# Mutations in a minibinder against a DUF982 domain-containing protein

The target was a DUF982 domain-containing protein from Mesorhizobium.

Target sequence: MDAAQFRLPVRIQSAPGEPISEVYSAEQALDLLLAWPHHQGRVYEAALKACFAATVDVEAAEKAQQAFRAFARLSGILSRDMMPALPGAFGFRPHLPG

Starting binder sequence: SIEKLREIIERMSPDDKIVIGLYLFEENPKALKVFVILLYKMGMEEVYDELVDALAEAGGKGAKEKREIAVEYYKKAENVDEEKLEKIFKEVS

Here is the predicted structure of the unmutated complex.
């Protein structure tokens, strides 16, 4: 029981067609955050703070997953299959997890 | 793990350490305890001093008690060996 596990992994993809990585824990998220070339912005700090807390307190894991997901989305590395389906392809067919 | 936490703390910038400490002070005092003990064990006295000063400026409900807890654990961290630290970590995780 070393680190808070995310209930749902955050799937990371640098661009469409690139390999997908899955981040299963706050410790993995912190590895990425600390290696990230830009340590600025409120979304980066929120992810850093929440993920650090989750490495010590498992009850913080859900907040950490959400904050890291927000960071990944803002940074353009959140896999498209983690995002709600958009009606841009015609029709209203939201993609449901599952 | 404590080993991973040490690695993470070592890689953080001094400014990030202060941001983390202020956040833990307000939102997760259990994790603050572990963080302050690790600052002592890793020889980061300048970061600790800056954090205590920042906590004194931050205020807020319960801020005095949390600063006193942080000061108490830093002072006593000399007597917290690896076995005790692991127990404290398991207690809060």

All structures, and all judgements of a mutation's effect on binding, were computed rather than measured.

1. S1A was predicted to be tolerated. The binder's N-terminal Ser1 had formed a hydrogen bond through its backbone with target Glu27, whereas Ala1 only grazed that residue. This bond at the chain end therefore seemed dispensable. The starting design remained the running best.

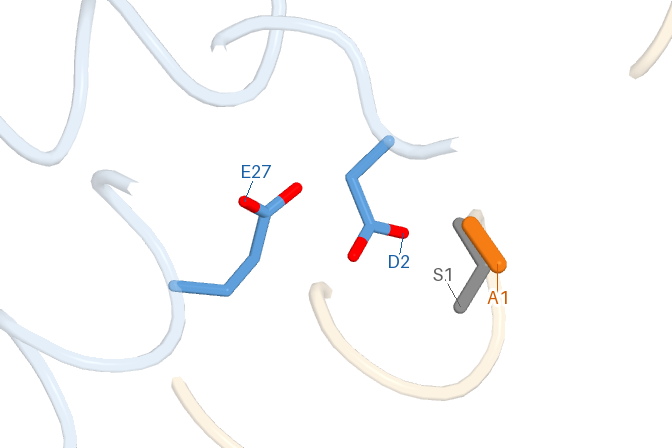
S1A beside target Asp2 and Glu27, with the old side chain in gray, the new one in orange and target residues in blue. Each close-up shows one of several predicted models, with close polar atoms joined by dashes; a bond that most other predictions lack is treated as absent in the text.

2. I9V left predicted binding about the same and was not kept. In the binder's first helix, valine lay against target Phe52 as isoleucine had, despite being one carbon smaller. Elsewhere, the Ser1 hydrogen bond and a salt bridge from binder Lys30 to target Asp57 disappeared at no evident cost.

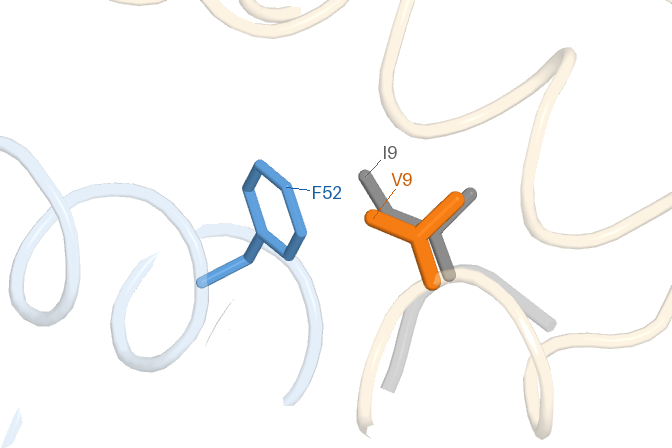
I9V shown with target Phe52.

3. V19W was predicted to impair binding and was discarded. Val19, in the binder's second helix, had rested on target Lys49, and tryptophan spread onto target Glu45 and Leu48 as well. The Lys30 salt bridge was lost, but that had been harmless in design 2. The contacts offered no clear explanation, although a rigid indole ring may have been a poor fit beside the charged side chains.

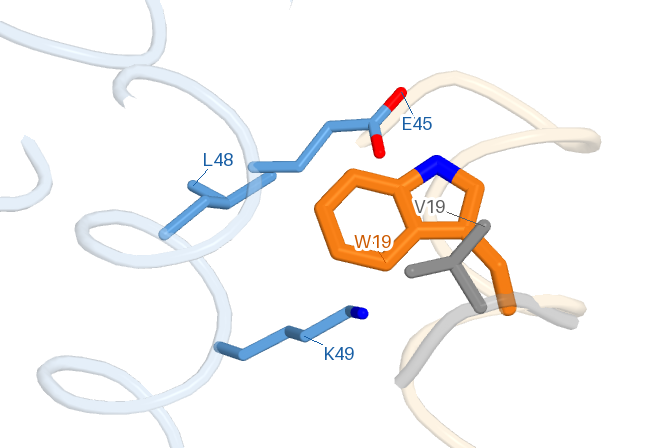
V19W shown with target Glu45, Leu48 and Lys49.

4. L24T+F35W+K90R scored far below the running best and was dropped. The model could not place this binder reliably on the target. Binder Leu24 had covered target Phe52 and Ala53, binder Phe35 had also met Phe52, and binder Lys90 had made no consistent contact. A smaller, polar threonine and a larger tryptophan could each have disturbed the packing around Phe52, but their effects were not separated.

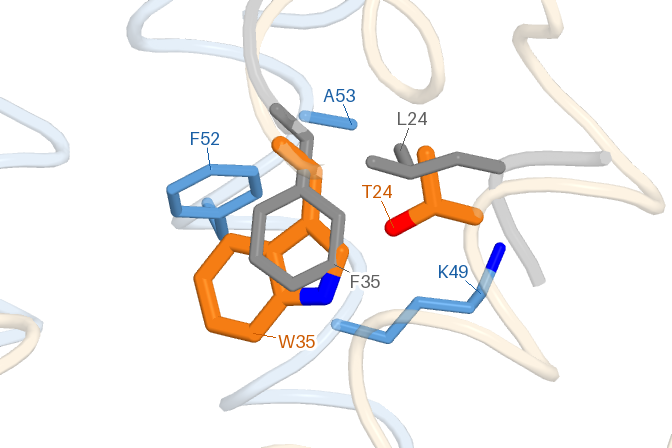
L24T and F35W shown with target Lys49, Phe52 and Ala53.

5. D16P made no appreciable difference to predicted binding, and the running best stood. Proline, early in the binder's second helix, touched target Leu48 as aspartate had. Binder Tyr23 gained contact with target Ala50, while binder Ile20 lost contact with Leu48. That an uncharged ring served equally well suggested that the aspartate's carboxylate had contributed little.

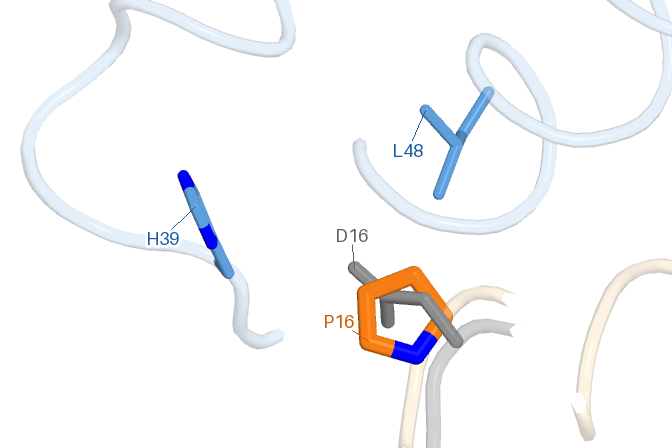
D16P shown with target His39 and Leu48.

6. L5F+R11E+A31D was predicted to be severely damaging and was rejected. No dependable binding arrangement emerged. Binder Leu5 had sat against target Phe52 and Val56, and binder Ala31 against Val56. Binder Arg11 had formed a salt bridge with target Asp31, hydrogen-bonded to its backbone and leaned on target Leu34. Charge reversal at position 11, a carboxylate beside Val56 and added bulk at position 5 were all plausible causes.

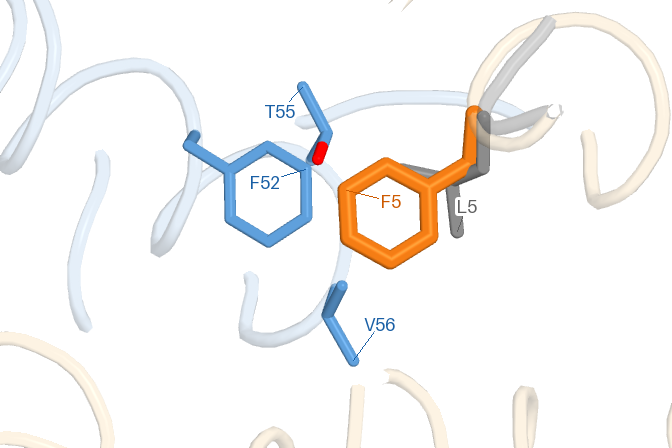
L5F, with the variant overlaid on the earlier design's pose, shown with target Phe52, Thr55 and Val56.

7. K4R scored level with the running best and was not adopted. In the binder's first helix, arginine preserved the lysine's packing on target Glu27 and its salt bridge to target Asp31, and added a salt bridge to Glu27. Meanwhile the Ser1 hydrogen bond was lost, as was the contact of binder Ile8 with target Leu34. Either basic residue appeared to suit this acidic patch.

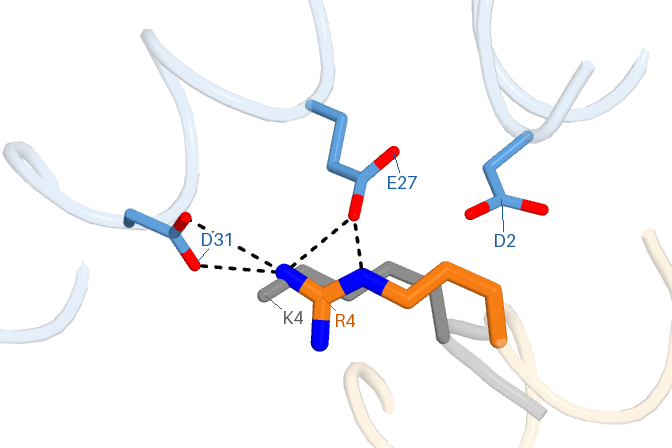
K4R shown with target Asp2, Glu27 and Asp31.

8. With L5Y+Y23E+F35Y, predicted binding was weaker, and the design was set aside. Both new tyrosines retained their predecessors' hydrophobic partners. Binder Glu23 gained a salt bridge to target Lys49, and binder Lys4 one to target Glu27. However, binder Leu24 parted from target Ala53, and binder Ser1 and Asn28 lost their hydrogen bonds to target Glu27 and Asp57, respectively. Placing hydroxyl groups near the nonpolar Phe52 may have cost more than the salt bridges returned, though no mutation was tested alone.

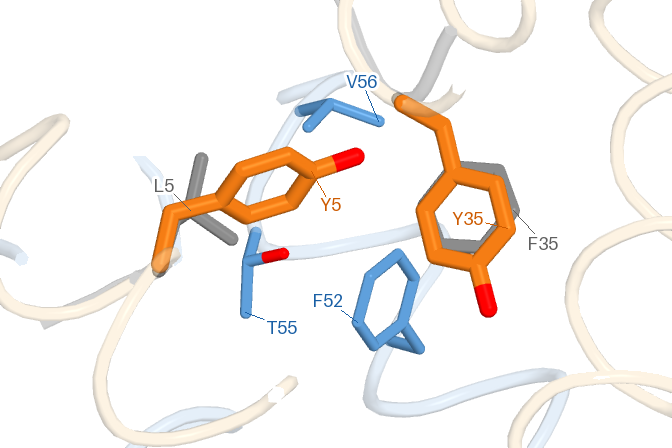
L5Y and F35Y shown with target Phe52, Thr55 and Val56.

9. D16E was predicted to improve binding greatly and became the running best. Binder Glu16 kept the contact with target Leu48 and formed a new hydrogen bond to His39, in a target loop. Since the charge was unchanged, the gain probably came from reach: the extra methylene carried the carboxylate to a partner that neither aspartate nor proline had engaged.

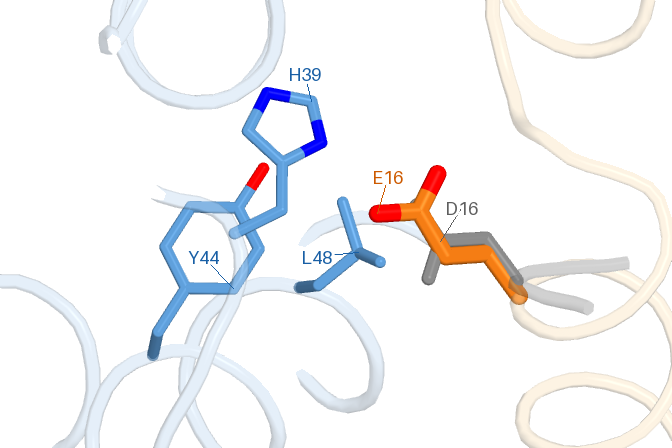
D16E shown with target His39, Tyr44 and Leu48.

10. A31L made the design much less likely to bind, by the model, and was not retained. Ala31, in the binder's third helix, had touched only target Val56, whereas leucine also reached Phe52. Binder Glu16 gained a hydrogen bond to target Tyr44, but binder Leu5, Val19 and Leu24 lost contact with target Val56, Glu45 and Ala53, respectively. The larger side chain apparently wedged into a tight space and displaced its neighbours' packing.

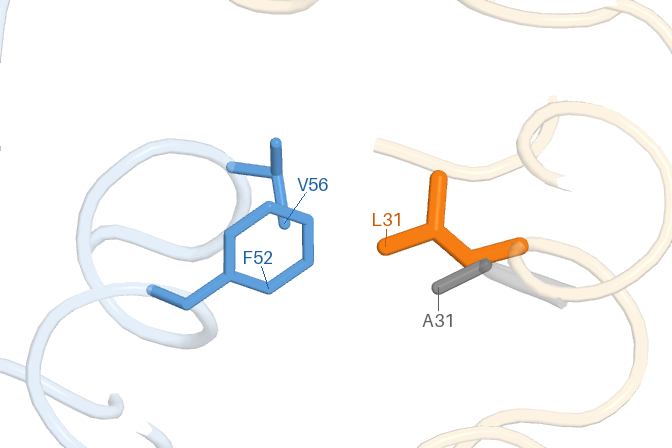
A31L, with the old binder overlaid on the new pose, shown with target Phe52 and Val56.

11. L5N+R11D+F89W scored far below the running best and was abandoned. Its position on the target was too uncertain for contacts to be assigned. The mutations put a polar amide where binder Leu5 had met target Phe52 and Val56, and enlarged binder residue 89, another partner of Val56. As in design 6, an acid also replaced the arginine facing target Asp31, making repulsion a shared but unproven explanation.

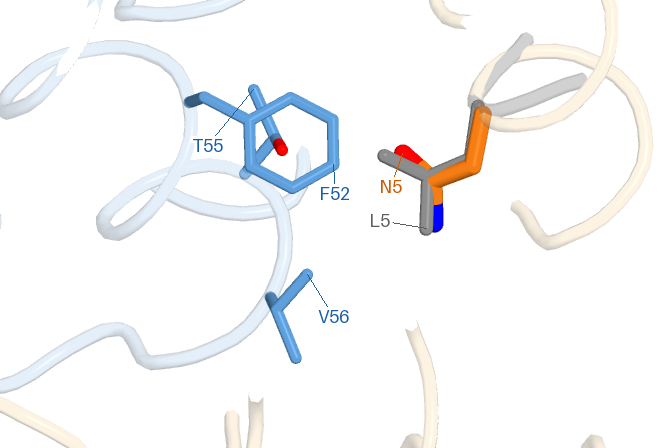
L5N, with the variant overlaid on the earlier design's pose, shown with target Phe52, Thr55 and Val56.

12. I8F was predicted to be advantageous and joined D16E in the running best. Ile8, in the binder's first helix, had contacted target Leu30, Leu34 and Phe52. Phenylalanine gave up Phe52 but kept both leucines and extended over target Glu27 and Asp31. Its broad, flat ring probably covered this face of the target helix more fully.

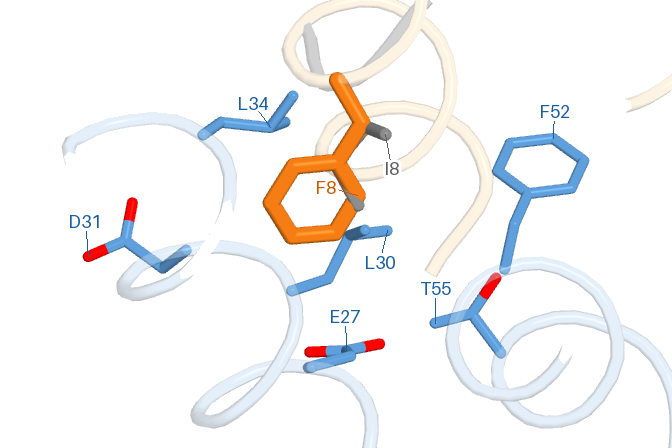
I8F shown with target Glu27, Leu30, Asp31, Leu34, Phe52 and Thr55.

13. F89Y was predicted to be neutral, so phenylalanine stayed. Tyrosine, in the binder's sixth helix, maintained the packing against target Val56 and added a hydrogen bond to the backbone of target Thr55. That bond may merely have replaced one the hydroxyl would otherwise make with water.

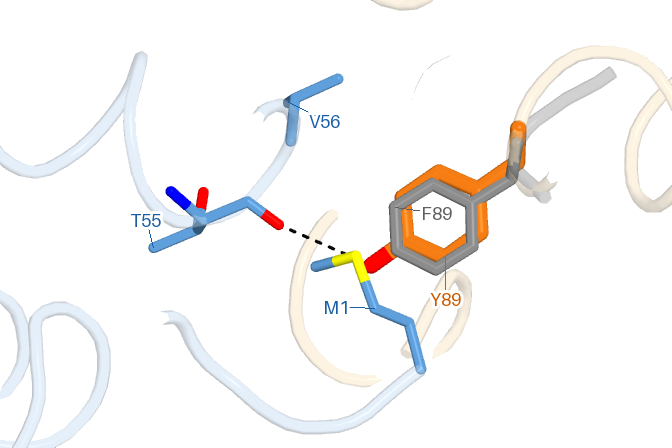
F89Y shown with target Met1, Thr55 and Val56.

14. E16S+F35L+V92N weakened predicted binding and was not carried forward. Binder Ser16 lost the glutamate's hydrogen bond and packing with target His39, and scarcely reached target Leu48. Binder Leu35 and Asn92 still met target Phe52 and Val56, respectively. Given design 9, shortening residue 16 was the likeliest cause, although the other mutations could have contributed.

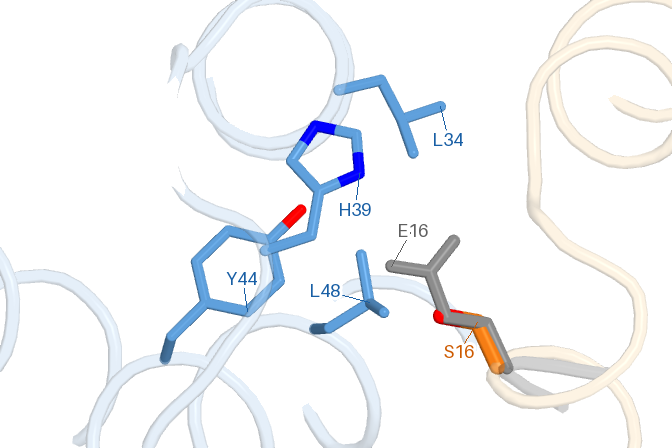
E16S shown with target Leu34, His39, Tyr44 and Leu48.

15. F89Q was predicted to be tolerated, leaving the running best unchanged. Glutamine exchanged the ring's packing on target Val56 for a hydrogen bond to that residue's backbone, and binder Ser93 gained one as well. Together with design 13, this suggested that position 89 could accept either aromatic or polar contact.

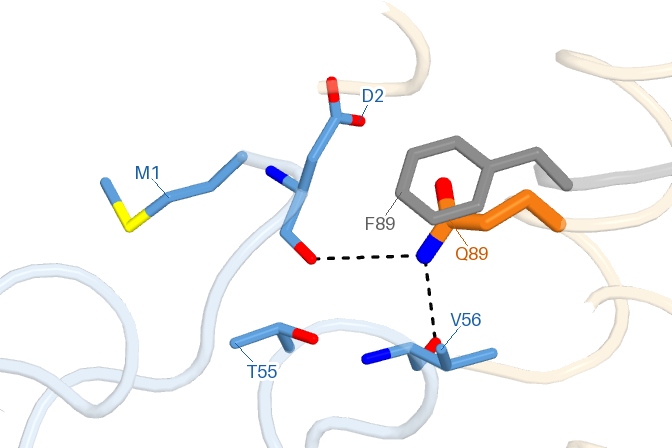
F89Q shown with target Met1, Asp2, Thr55 and Val56.

16. For F8Y+I20F+F35L, predicted binding was far weaker, and the design was discarded. The model found no convincing placement for it. The mutations added a hydroxyl to the binder ring lying over target Leu30 and Leu34, enlarged binder Ile20 against target Leu48, Lys49 and Phe52, and shrank binder Phe35 beside Phe52. F35L had been compatible with a defined complex in design 14, which cast suspicion on the other mutations or on the combination.

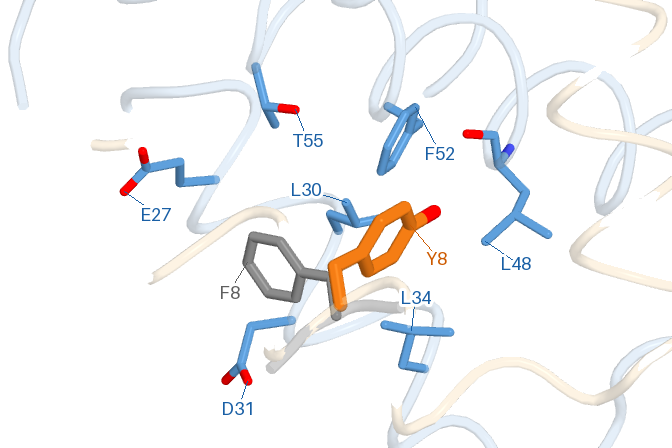
F8Y, with the variant overlaid on the earlier design's pose, shown with target Glu27, Leu30, Asp31, Leu34, Leu48, Phe52 and Thr55.

17. L5V+V19L+V34I scored above the running best and replaced it. Each binder position kept the partners it had in the running best: residue 5 met target Phe52, Thr55 and Val56, residue 19 met Glu45 and Lys49, and residue 34 met Val56. Binder Phe8 additionally reached target Thr55. These modest aliphatic exchanges may have refined the fit, but none could be credited individually.

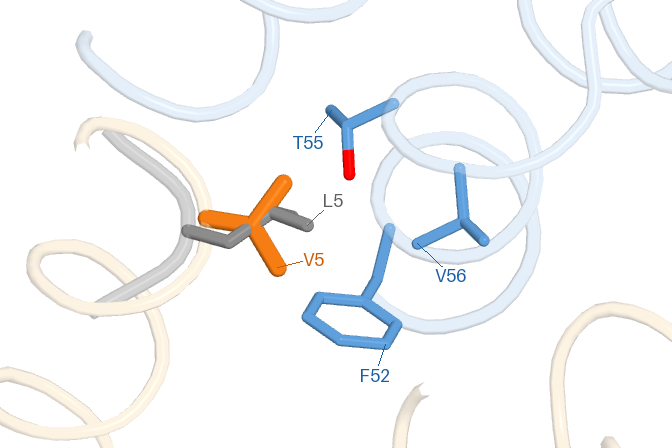
L5V shown with target Phe52, Thr55 and Val56.

Design 17 was the best overall. It carried L5V+I8F+D16E+V19L+V34I, had a confidently modelled interface and was predicted to bind far better than the starting design.

Final binder sequence: SIEKVREFIERMSPDEKILIGLYLFEENPKALKIFVILLYKMGMEEVYDELVDALAEAGGKGAKEKREIAVEYYKKAENVDEEKLEKIFKEVS

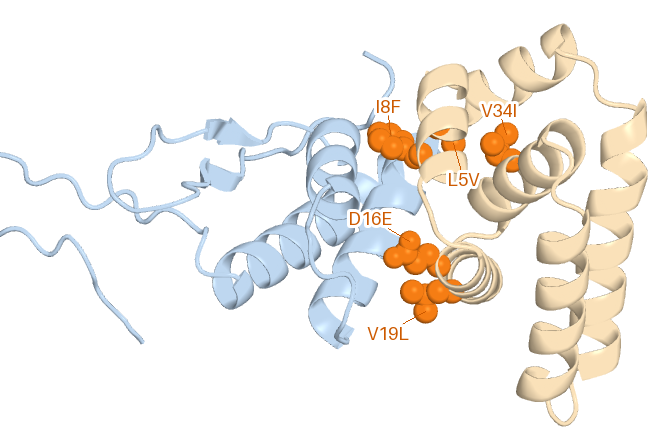
The whole final complex, with the target in pale blue, the binder in pale orange and side chains that differ from the start as orange spheres.

Taken together, the predictions favored a closely fitted hydrophobic centre around target Phe52 and Val56. Binder Val5, Ile9, Met12, Ile20, Leu24 and Phe35 surrounded Phe52, while Val5, Ala31, Ile34, Phe89 and Val92 surrounded Val56. Size appeared to matter most clearly at binder position 31, where alanine was strongly preferred to leucine. Aliphatic residues were favored at positions 5 and 19. Tryptophan at 19 impaired predicted binding, as did every design with an aromatic or polar residue at 5 or a replacement for Phe35, although those changes always came with others.

Around this centre, the clearest predicted gains came from glutamate at binder position 16, long enough to reach target His39, and phenylalanine at position 8, covering target Leu30 and Leu34. The acidic patch of target Glu27 and Asp31 was matched by lysine or arginine at binder position 4 and arginine at position 11. Acids at 11 appeared only in combinations that scored very poorly. Binder positions 1, 9 and 89 were permissive toward the residues tried singly.

The predictions thus favored keeping the nonpolar centre, the basic residues facing target Asp31 and the link to His39, while avoiding crowding or polar groups in the packing between Phe52 and Val56. Added contacts alone were a poor guide, since extra hydrogen bonds and salt bridges at binder positions 4 and 89 brought no predicted benefit.